# Designing a minibinder for a DUF5615 domain-containing protein

The target is a DUF5615 domain-containing protein: MKKKILLDHCLDWRLERYLPGHKVVTALDMGWDKVKNGALLSLAEGESFEVFITADQNLQYQQNLSGRTISIIVLVTQRNVLASLIPLAPKVLLTLETIQPGELVEVSA

The starting minibinder: DSFENLPSREELEAMLRALERLAKRNGYSKAARRAIWLVRQMMDEYKNEDEEEREAELREDWKELMKLIEEIIEELRRQ

This is the structural model for those sequences.
Amino acid sequence: MKKKILLDHCLDWRLERYLPGHKVVTALDMGWDKVKNGALLSLAEGESFEVFITADQNLQYQQNLSGRTISIIVLVTQRNVLASLIPLAPKVLLTLETIQPGELVEVSA
Amino acid sequence: DSFENLPSREELEAMLRALERLAKRNGYSKAARRAIWLVRQMMDEYKNEDEEEREAELREDWKELMKLIEEIIEELRRQ
Repeated sequence: MKKKILLDHCLDWRLERYLPGHKVVTALDMGWDKVKNGALLSLAEGESFEVFITADQNLQYQQNLSGRTISIIVLVTQRNVLASLIPLAPKVLLTLETIQPGELVEVSA
Repeated sequence: DSFENLPSREELEAMLRALERLAKRNGYSKAARRAIWLVRQMMDEYKNEDEEEREAELREDWKELMKLIEEIIEELRRQ
């Protein structure tokens, strides 16, 4: 099922090339790269984004996700670089098929 | 390939300042935003002590940055 996805600006935008079948927009391209977590999630929901993908592993401890409509995928790698993110793409695509509104799922190798 | 073609960290810092000034004056186009992000990423890559990983990552990023620079130049020519 096609999702509208927001990629956090901490992620290399080239990752979008590895997420076919979805509408992927980056916070970087939207000019939202200086907007912080809670405000960013609210902006994303206001623009009908369904999934937010980030490398910020502490998001769930910093933000109350109860009642959110947007789902969150947290990418877990030793280094936040494109070469380390690409191998996660298949699992991200599988997670996108099952993730529910307001749910946070961590994806790692 | 040729290590001589990769910018130093100091040269990247100078490029970052120039890109930010251009973007401030001409608007933050998609290409300008990506170029600024990528220069910052390349500066961070110099912190990687693994020389082979660092060189490989810098070469890939440098290729992409050159494409973005060409896009920015074309945007300025159209103004």

All structures and binding effects described here come from computation, not from measurement.

1. Problem: Describe the change in predicted affinity resulting from p.Ala32Val in the starting binder. Solution: Predicted affinity rises, and this mutant becomes the incumbent, the best design so far and the base for further swaps. Position 32 lies in the binder's second helix, where neither alanine nor valine keeps a steady hold on the target. The larger valine may improve the binder's own packing, but the contacts do not explain the gain.

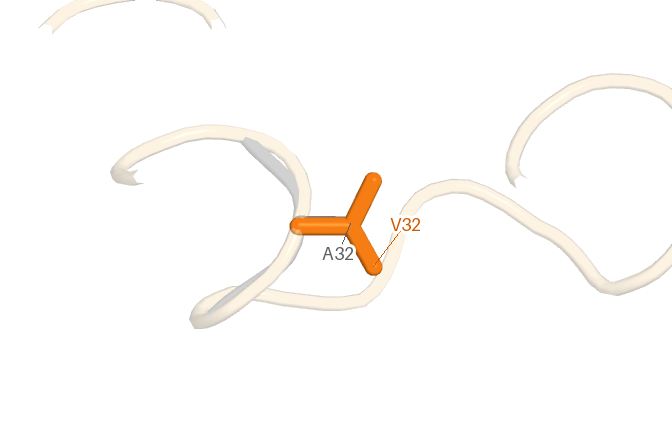
Close-up of p.Ala32Val, with the old side chain gray and the new one orange; target residues, blue when shown, are too distant to appear. Each close-up shows one of several predicted models, with close polar atoms joined by dashes; a bond that most other predictions lack is treated as absent in the text.

2. Problem: Is binding to the target enhanced by p.Glu57Thr? Solution: No, predicted binding is essentially unaltered, and the incumbent stays. Glu57, in the binder's third helix, forms a salt bridge with target Arg79, whereas the threonine finds no lasting partner. Binder Glu45 picks up a bridge to Arg79, which may compensate. Elsewhere, binder Arg33 gains a hydrogen bond to the backbone of target Asp29, and binder Arg34 loses its bridge to target Glu16.

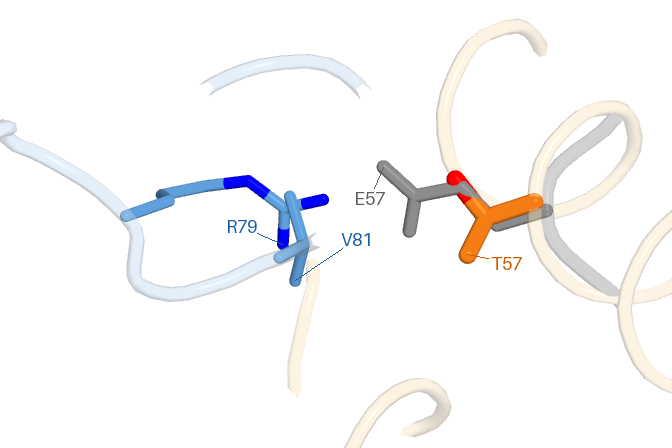
The p.Glu57Thr swap beside target Arg79 and Val81.

3. Problem: Will p.Lys30Asn let the binder engage the target more strongly? Solution: No, far less strongly by prediction, so lysine stays. Both side chains rest against target Asp29 from the binder's second helix, so the contacts alone do not account for the drop. A plausible inference is that this acidic spot favors a positive neighbor even without a salt bridge.

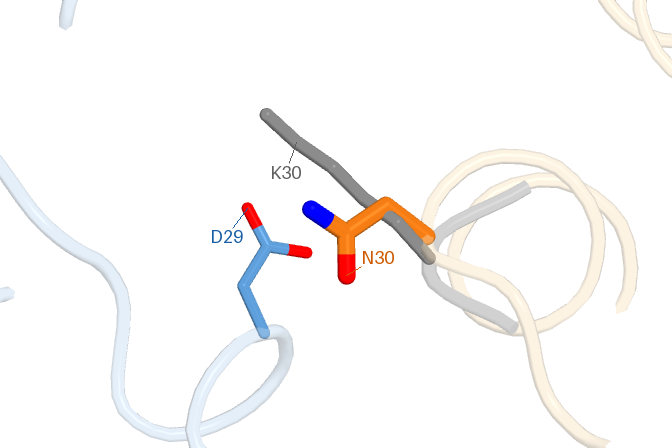
The p.Lys30Asn swap beside target Asp29.

4. Problem: We would like to know whether p.Leu68Val should be considered a downgrade from the incumbent. Solution: Yes, a predicted downgrade, and it is dropped. Leu68, in the binder's third helix, lies against target Trp13. Valine is also hydrophobic but is a carbon shorter, and it apparently cannot reach the ring. The bridge from binder Arg34 to target Glu16 disappears as well.

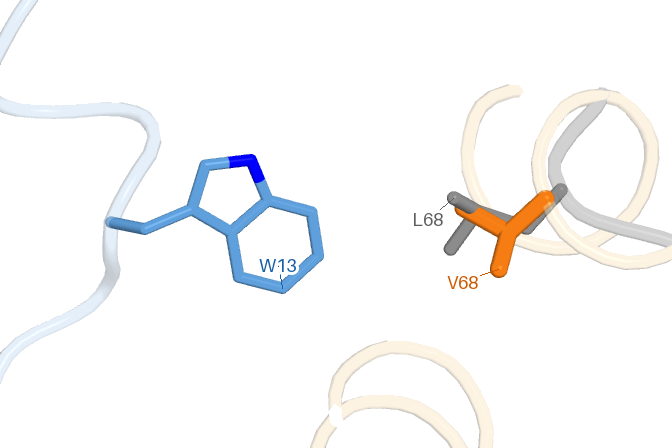
The p.Leu68Val swap with target Trp13.

5. Problem: What does p.Gln41Arg do to the strength of the complex? Solution: It greatly weakens the modelled complex, and the incumbent stands. Gln41, in the binder's second helix, only grazes target Asn80 and Val81. Arginine adds a hydrogen bond to the Asn80 backbone, while binder Glu45 gains a bridge to target Arg79. These gains leave the loss unexplained, though a long, charged side chain may be costly to fit here.

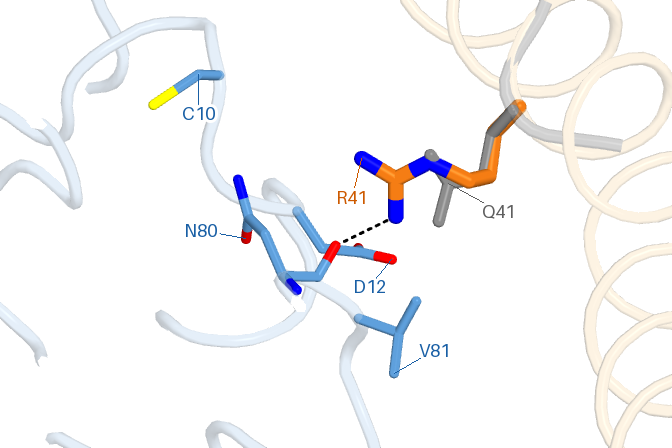
The p.Gln41Arg swap among target Cys10, Asp12, Asn80 and Val81.

6. Problem: Describe the change in predicted affinity resulting from p.Lys30Arg, p.Gln41Asn and p.Leu68Met together. Solution: Predicted affinity falls, and none is kept. Binder Arg30 stays against target Asp29 and adds a salt bridge to it, and binder Arg33 gains one to target Asp33. Binder Asn41 brushes target Asp12 and Arg14 instead of Asn80 and Val81, while Met68 gives up leucine's contact with target Trp13. That lost packing may outweigh the new bridges, but no single swap can be blamed.

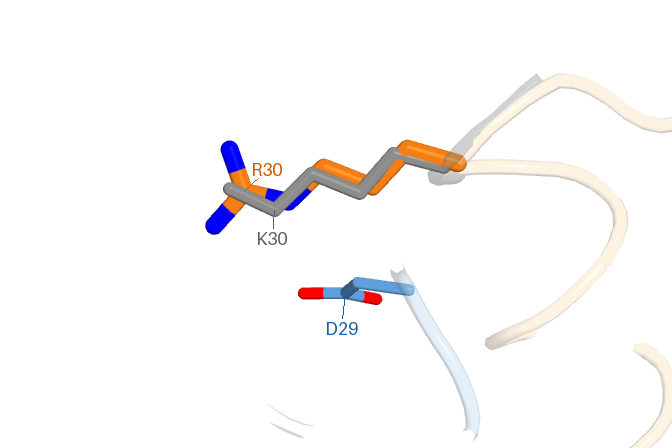
The p.Lys30Arg swap beside target Asp29.

7. Problem: Is binding to the target enhanced by p.Leu38Ile? Solution: No, predicted binding is diminished, so leucine remains. Either isomer touches target Trp13 from the binder's second helix, but in the mutant, binder Leu68 loses its own contact with that ring. Isoleucine branches closer to the backbone and may disturb the shared fit, at a cost that a new bridge from binder Arg33 to target Asp33 seems not to repay.

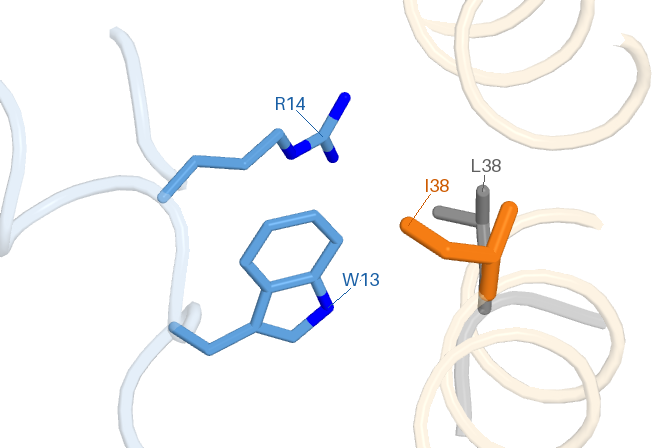
The p.Leu38Ile swap with target Trp13 and Arg14.

8. Problem: Will p.Arg34Asp let the binder engage the target more strongly? Solution: No, it is expected to engage far less strongly, and the swap is discarded. Arg34, in the binder's second helix, leans on target Trp13 and forms salt bridges with Glu16 and Asp29. The mutant cannot be placed reliably on the target, so its contacts are unknown. A short, negative aspartate would probably forfeit the packing and repel both acids.

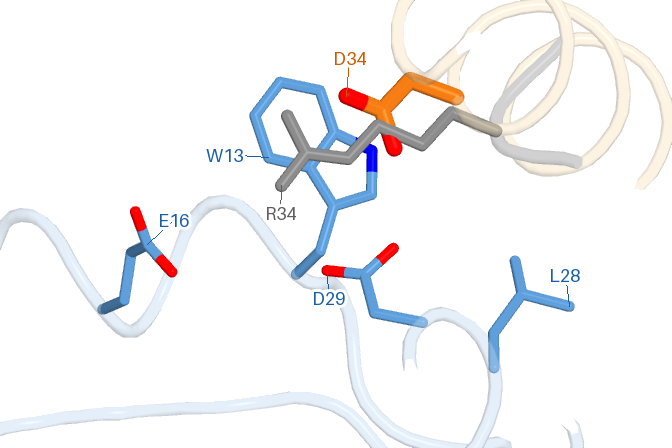
The p.Arg34Asp swap among target Trp13, Glu16, Leu28 and Asp29.

9. Problem: Should p.Arg33Tyr be considered a downgrade from the incumbent? Solution: Yes, a downgrade in computed binding, so arginine stays. From the binder's second helix, Arg33 lies across target Leu28 and Asp29, whereas tyrosine merely skims Leu28. A rigid ring may follow this surface less well than a flexible chain. Binder Tyr28 also gains a hydrogen bond to the backbone of target Asp29, and binder Arg34 lets go of target Glu16.

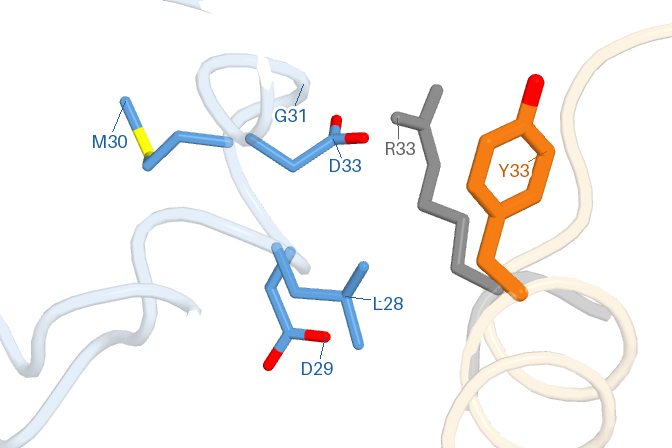
The p.Arg33Tyr swap near target Leu28, Asp29, Met30, Gly31 and Asp33.

10. Problem: What does p.Ile72Val do to the strength of the complex? Solution: Nothing notable is predicted, and the incumbent is unchanged. Neither residue at this site in the binder's third helix makes sustained contact with the target, which is probably why trimming a carbon matters so little.

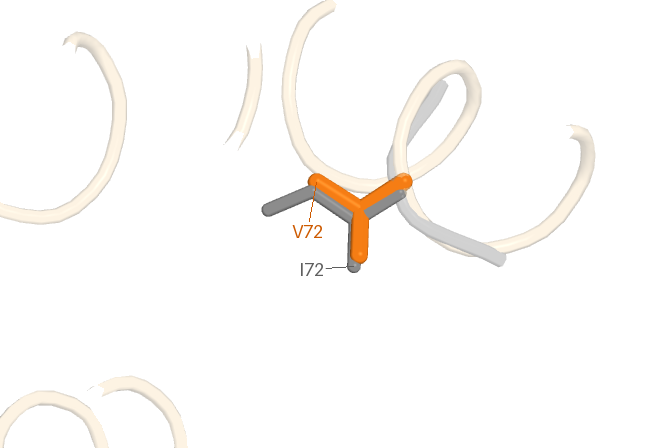
The p.Ile72Val swap, with no target residue near enough to draw.

11. Problem: Describe the change in predicted affinity resulting from p.Asn48Val, p.Glu64Arg and p.Leu68Met. Solution: Predicted affinity falls sharply, and all three are dropped. In the incumbent, loop residue Asn48 grazes target Arg79, and Leu68 meets target Trp13. Glu64, in the binder's third helix, sits against target Trp13 and Arg14 and bridges to Arg17. The mutant has no trustworthy bound arrangement. Placing a positive charge beside two target arginines is a likely cause, although the swaps are not tested separately.

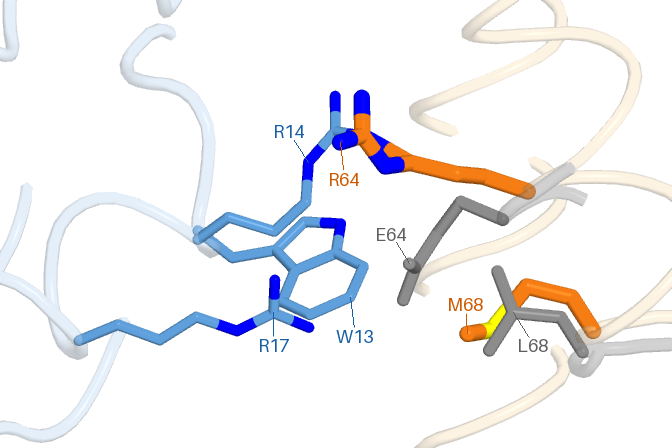
The p.Glu64Arg and p.Leu68Met swaps with target Trp13, Arg14 and Arg17.

12. Problem: Is binding to the target enhanced by p.Trp37His? Solution: No, predicted binding is greatly diminished, and tryptophan stays. Trp37, in the binder's second helix, hydrogen-bonds to the backbone of target His9 and nestles against Asp12, Trp13 and Leu28. With histidine, the binder's placement becomes uncertain. Its ring can also donate a hydrogen bond, but is presumably too small to do so while covering the same surface.

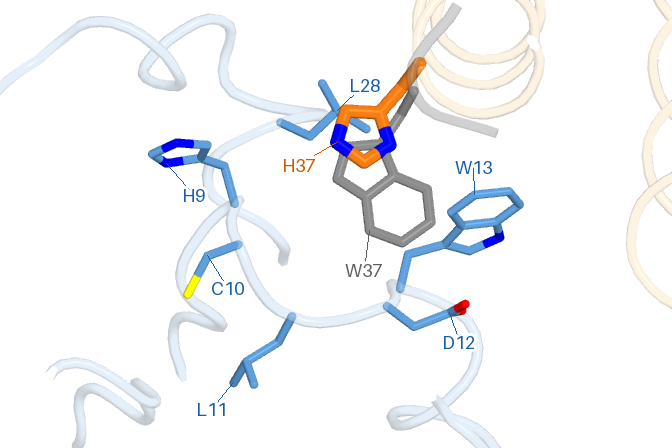
The p.Trp37His swap among target His9, Cys10, Leu11, Asp12, Trp13 and Leu28.

13. Problem: Will p.Arg33Ser, p.Trp37Phe and p.Gln41Arg let the binder engage the target more strongly? Solution: No, far less strongly in the prediction, so the incumbent remains. No dependable binding geometry emerges for this second-helix mutant. Serine probably lacks arginine's reach to target Leu28 and Asp29, and phenylalanine has no ring nitrogen to bond with the backbone of target His9. Since p.Gln41Arg is very damaging alone, the cost of the other two cannot be read from this result.

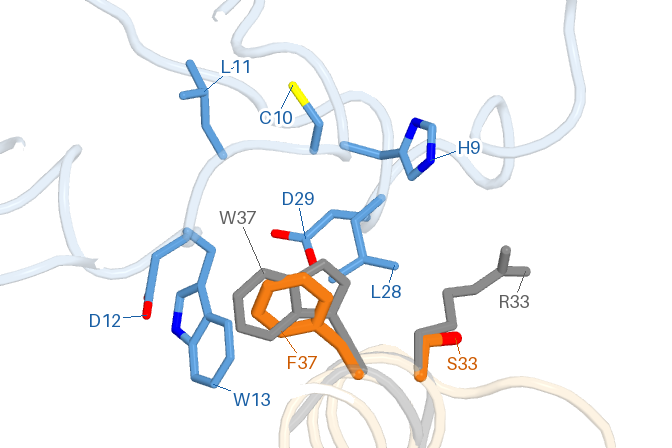
The p.Trp37Phe and p.Arg33Ser swaps, overlaid on the incumbent's pose, near target His9 through Trp13, Leu28 and Asp29.

14. Problem: We would like to know whether combining p.Glu4Asn, p.Glu60Asp and p.Asp61Tyr is a downgrade from the incumbent. Solution: No, it is a predicted upgrade, and all three enter the new incumbent. Binder position 4, in a loop, has no steady target partner before or after. In the binder's third helix, Asp60 forms a salt bridge with target Arg14, which Glu60 only brushes. Tyr61 gives up aspartate's bridge to Arg14 and lightly touches target Asp12, Arg14 and Val81. Binder Glu57 moves from target Arg79 onto Val81, binder Glu45 bridges to Arg79, and binder Arg34 loses target Glu16. Shifting the Arg14 bridge may free position 61 to be neutral beside the acidic Asp12, but the credit belongs to the set.

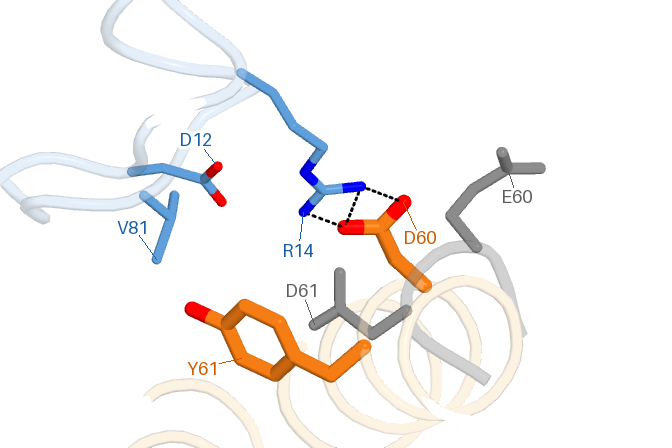
The p.Asp61Tyr and p.Glu60Asp swaps with target Asp12, Arg14 and Val81.

15. Problem: What does p.Glu57Thr do to the strength of the complex when made in this incumbent? Solution: It strengthens the modelled complex and is carried forward. Binder Glu57 rests on target Val81, whereas Thr57 hydrogen-bonds to target Arg79. The gain comes even though binder Asp60 now sits near the like charge of target Asp12. In mutant 2, the same swap costs a salt bridge and changes little. Here it has no bridge to lose and gains a bond, which may explain the difference.

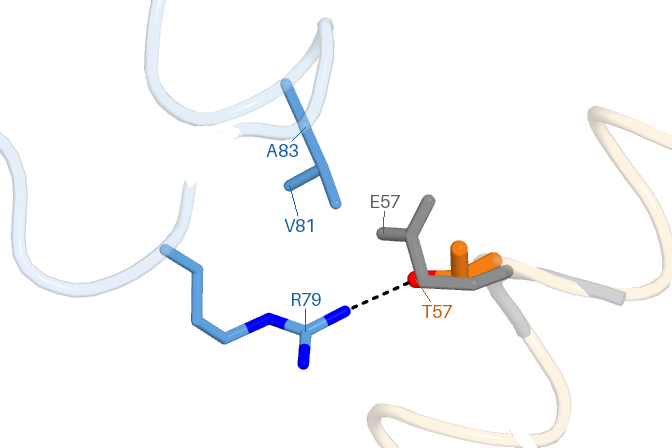
The p.Glu57Thr swap beside target Arg79, Val81 and Ala83.

16. Problem: Describe the change in predicted affinity resulting from p.Val39Ala, p.Asp44Glu and p.Glu52Ala. Solution: Predicted affinity holds steady, and the incumbent is retained. Positions 39 and 44 lie in the binder's second helix, and 52 in its third. None keeps in contact with the target before or after, consistent with their tolerance of these swaps.

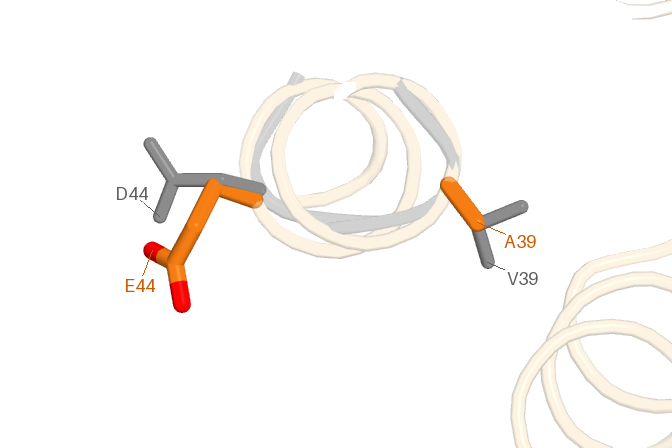
The p.Val39Ala and p.Asp44Glu swaps, with no target residue close enough to show.

The best design overall is mutant 15, which carries p.Glu4Asn, p.Ala32Val, p.Glu57Thr, p.Glu60Asp and p.Asp61Tyr. It is predicted to bind far better than the starting design, and its interface is modelled with confidence.

Its sequence: DSFNNLPSREELEAMLRALERLAKRNGYSKAVRRAIWLVRQMMDEYKNEDEEEREATLRDYWKELMKLIEEIIEELRRQ

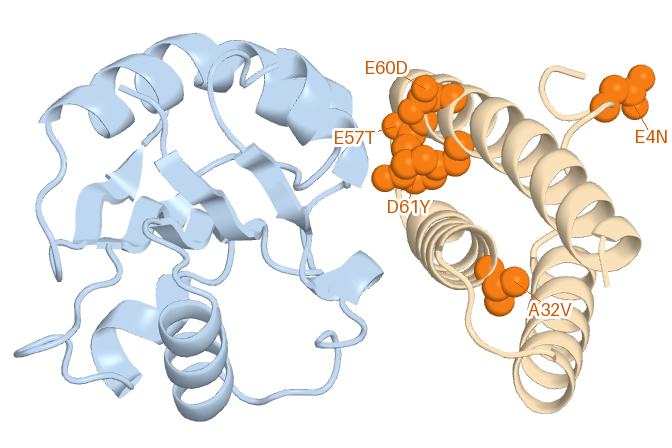
The whole final complex, with the target pale blue, the binder pale orange and the side chains that differ from the start as orange spheres.

Against this target, the predictions favor close packing around target Trp13. On the binder, that means tryptophan at 37, which also bonds to the backbone of target His9, and leucines at 38 and 68. They also favor matched charges on either side. Long, positive Lys30, Arg33 and Arg34 on the binder face target Asp29, while binder Asp60 and Glu64 pair with target Arg14, and Glu64 also with Arg17. Target Arg79 takes salt bridges from binder Glu45 and Glu53 and a hydrogen bond from Thr57, whose benefit appears only once Asn4, Asp60 and Tyr61 are in place. Binder Val32 helps without steady target contact.

The predictions disfavor charge reversal at binder position 34 and probably 64, asparagine at 30, tyrosine at 33, histidine at 37, isoleucine at 38 and valine at 68. They also reject arginine at 41 despite its added hydrogen bond, so an extra contact is not reason enough to keep a swap.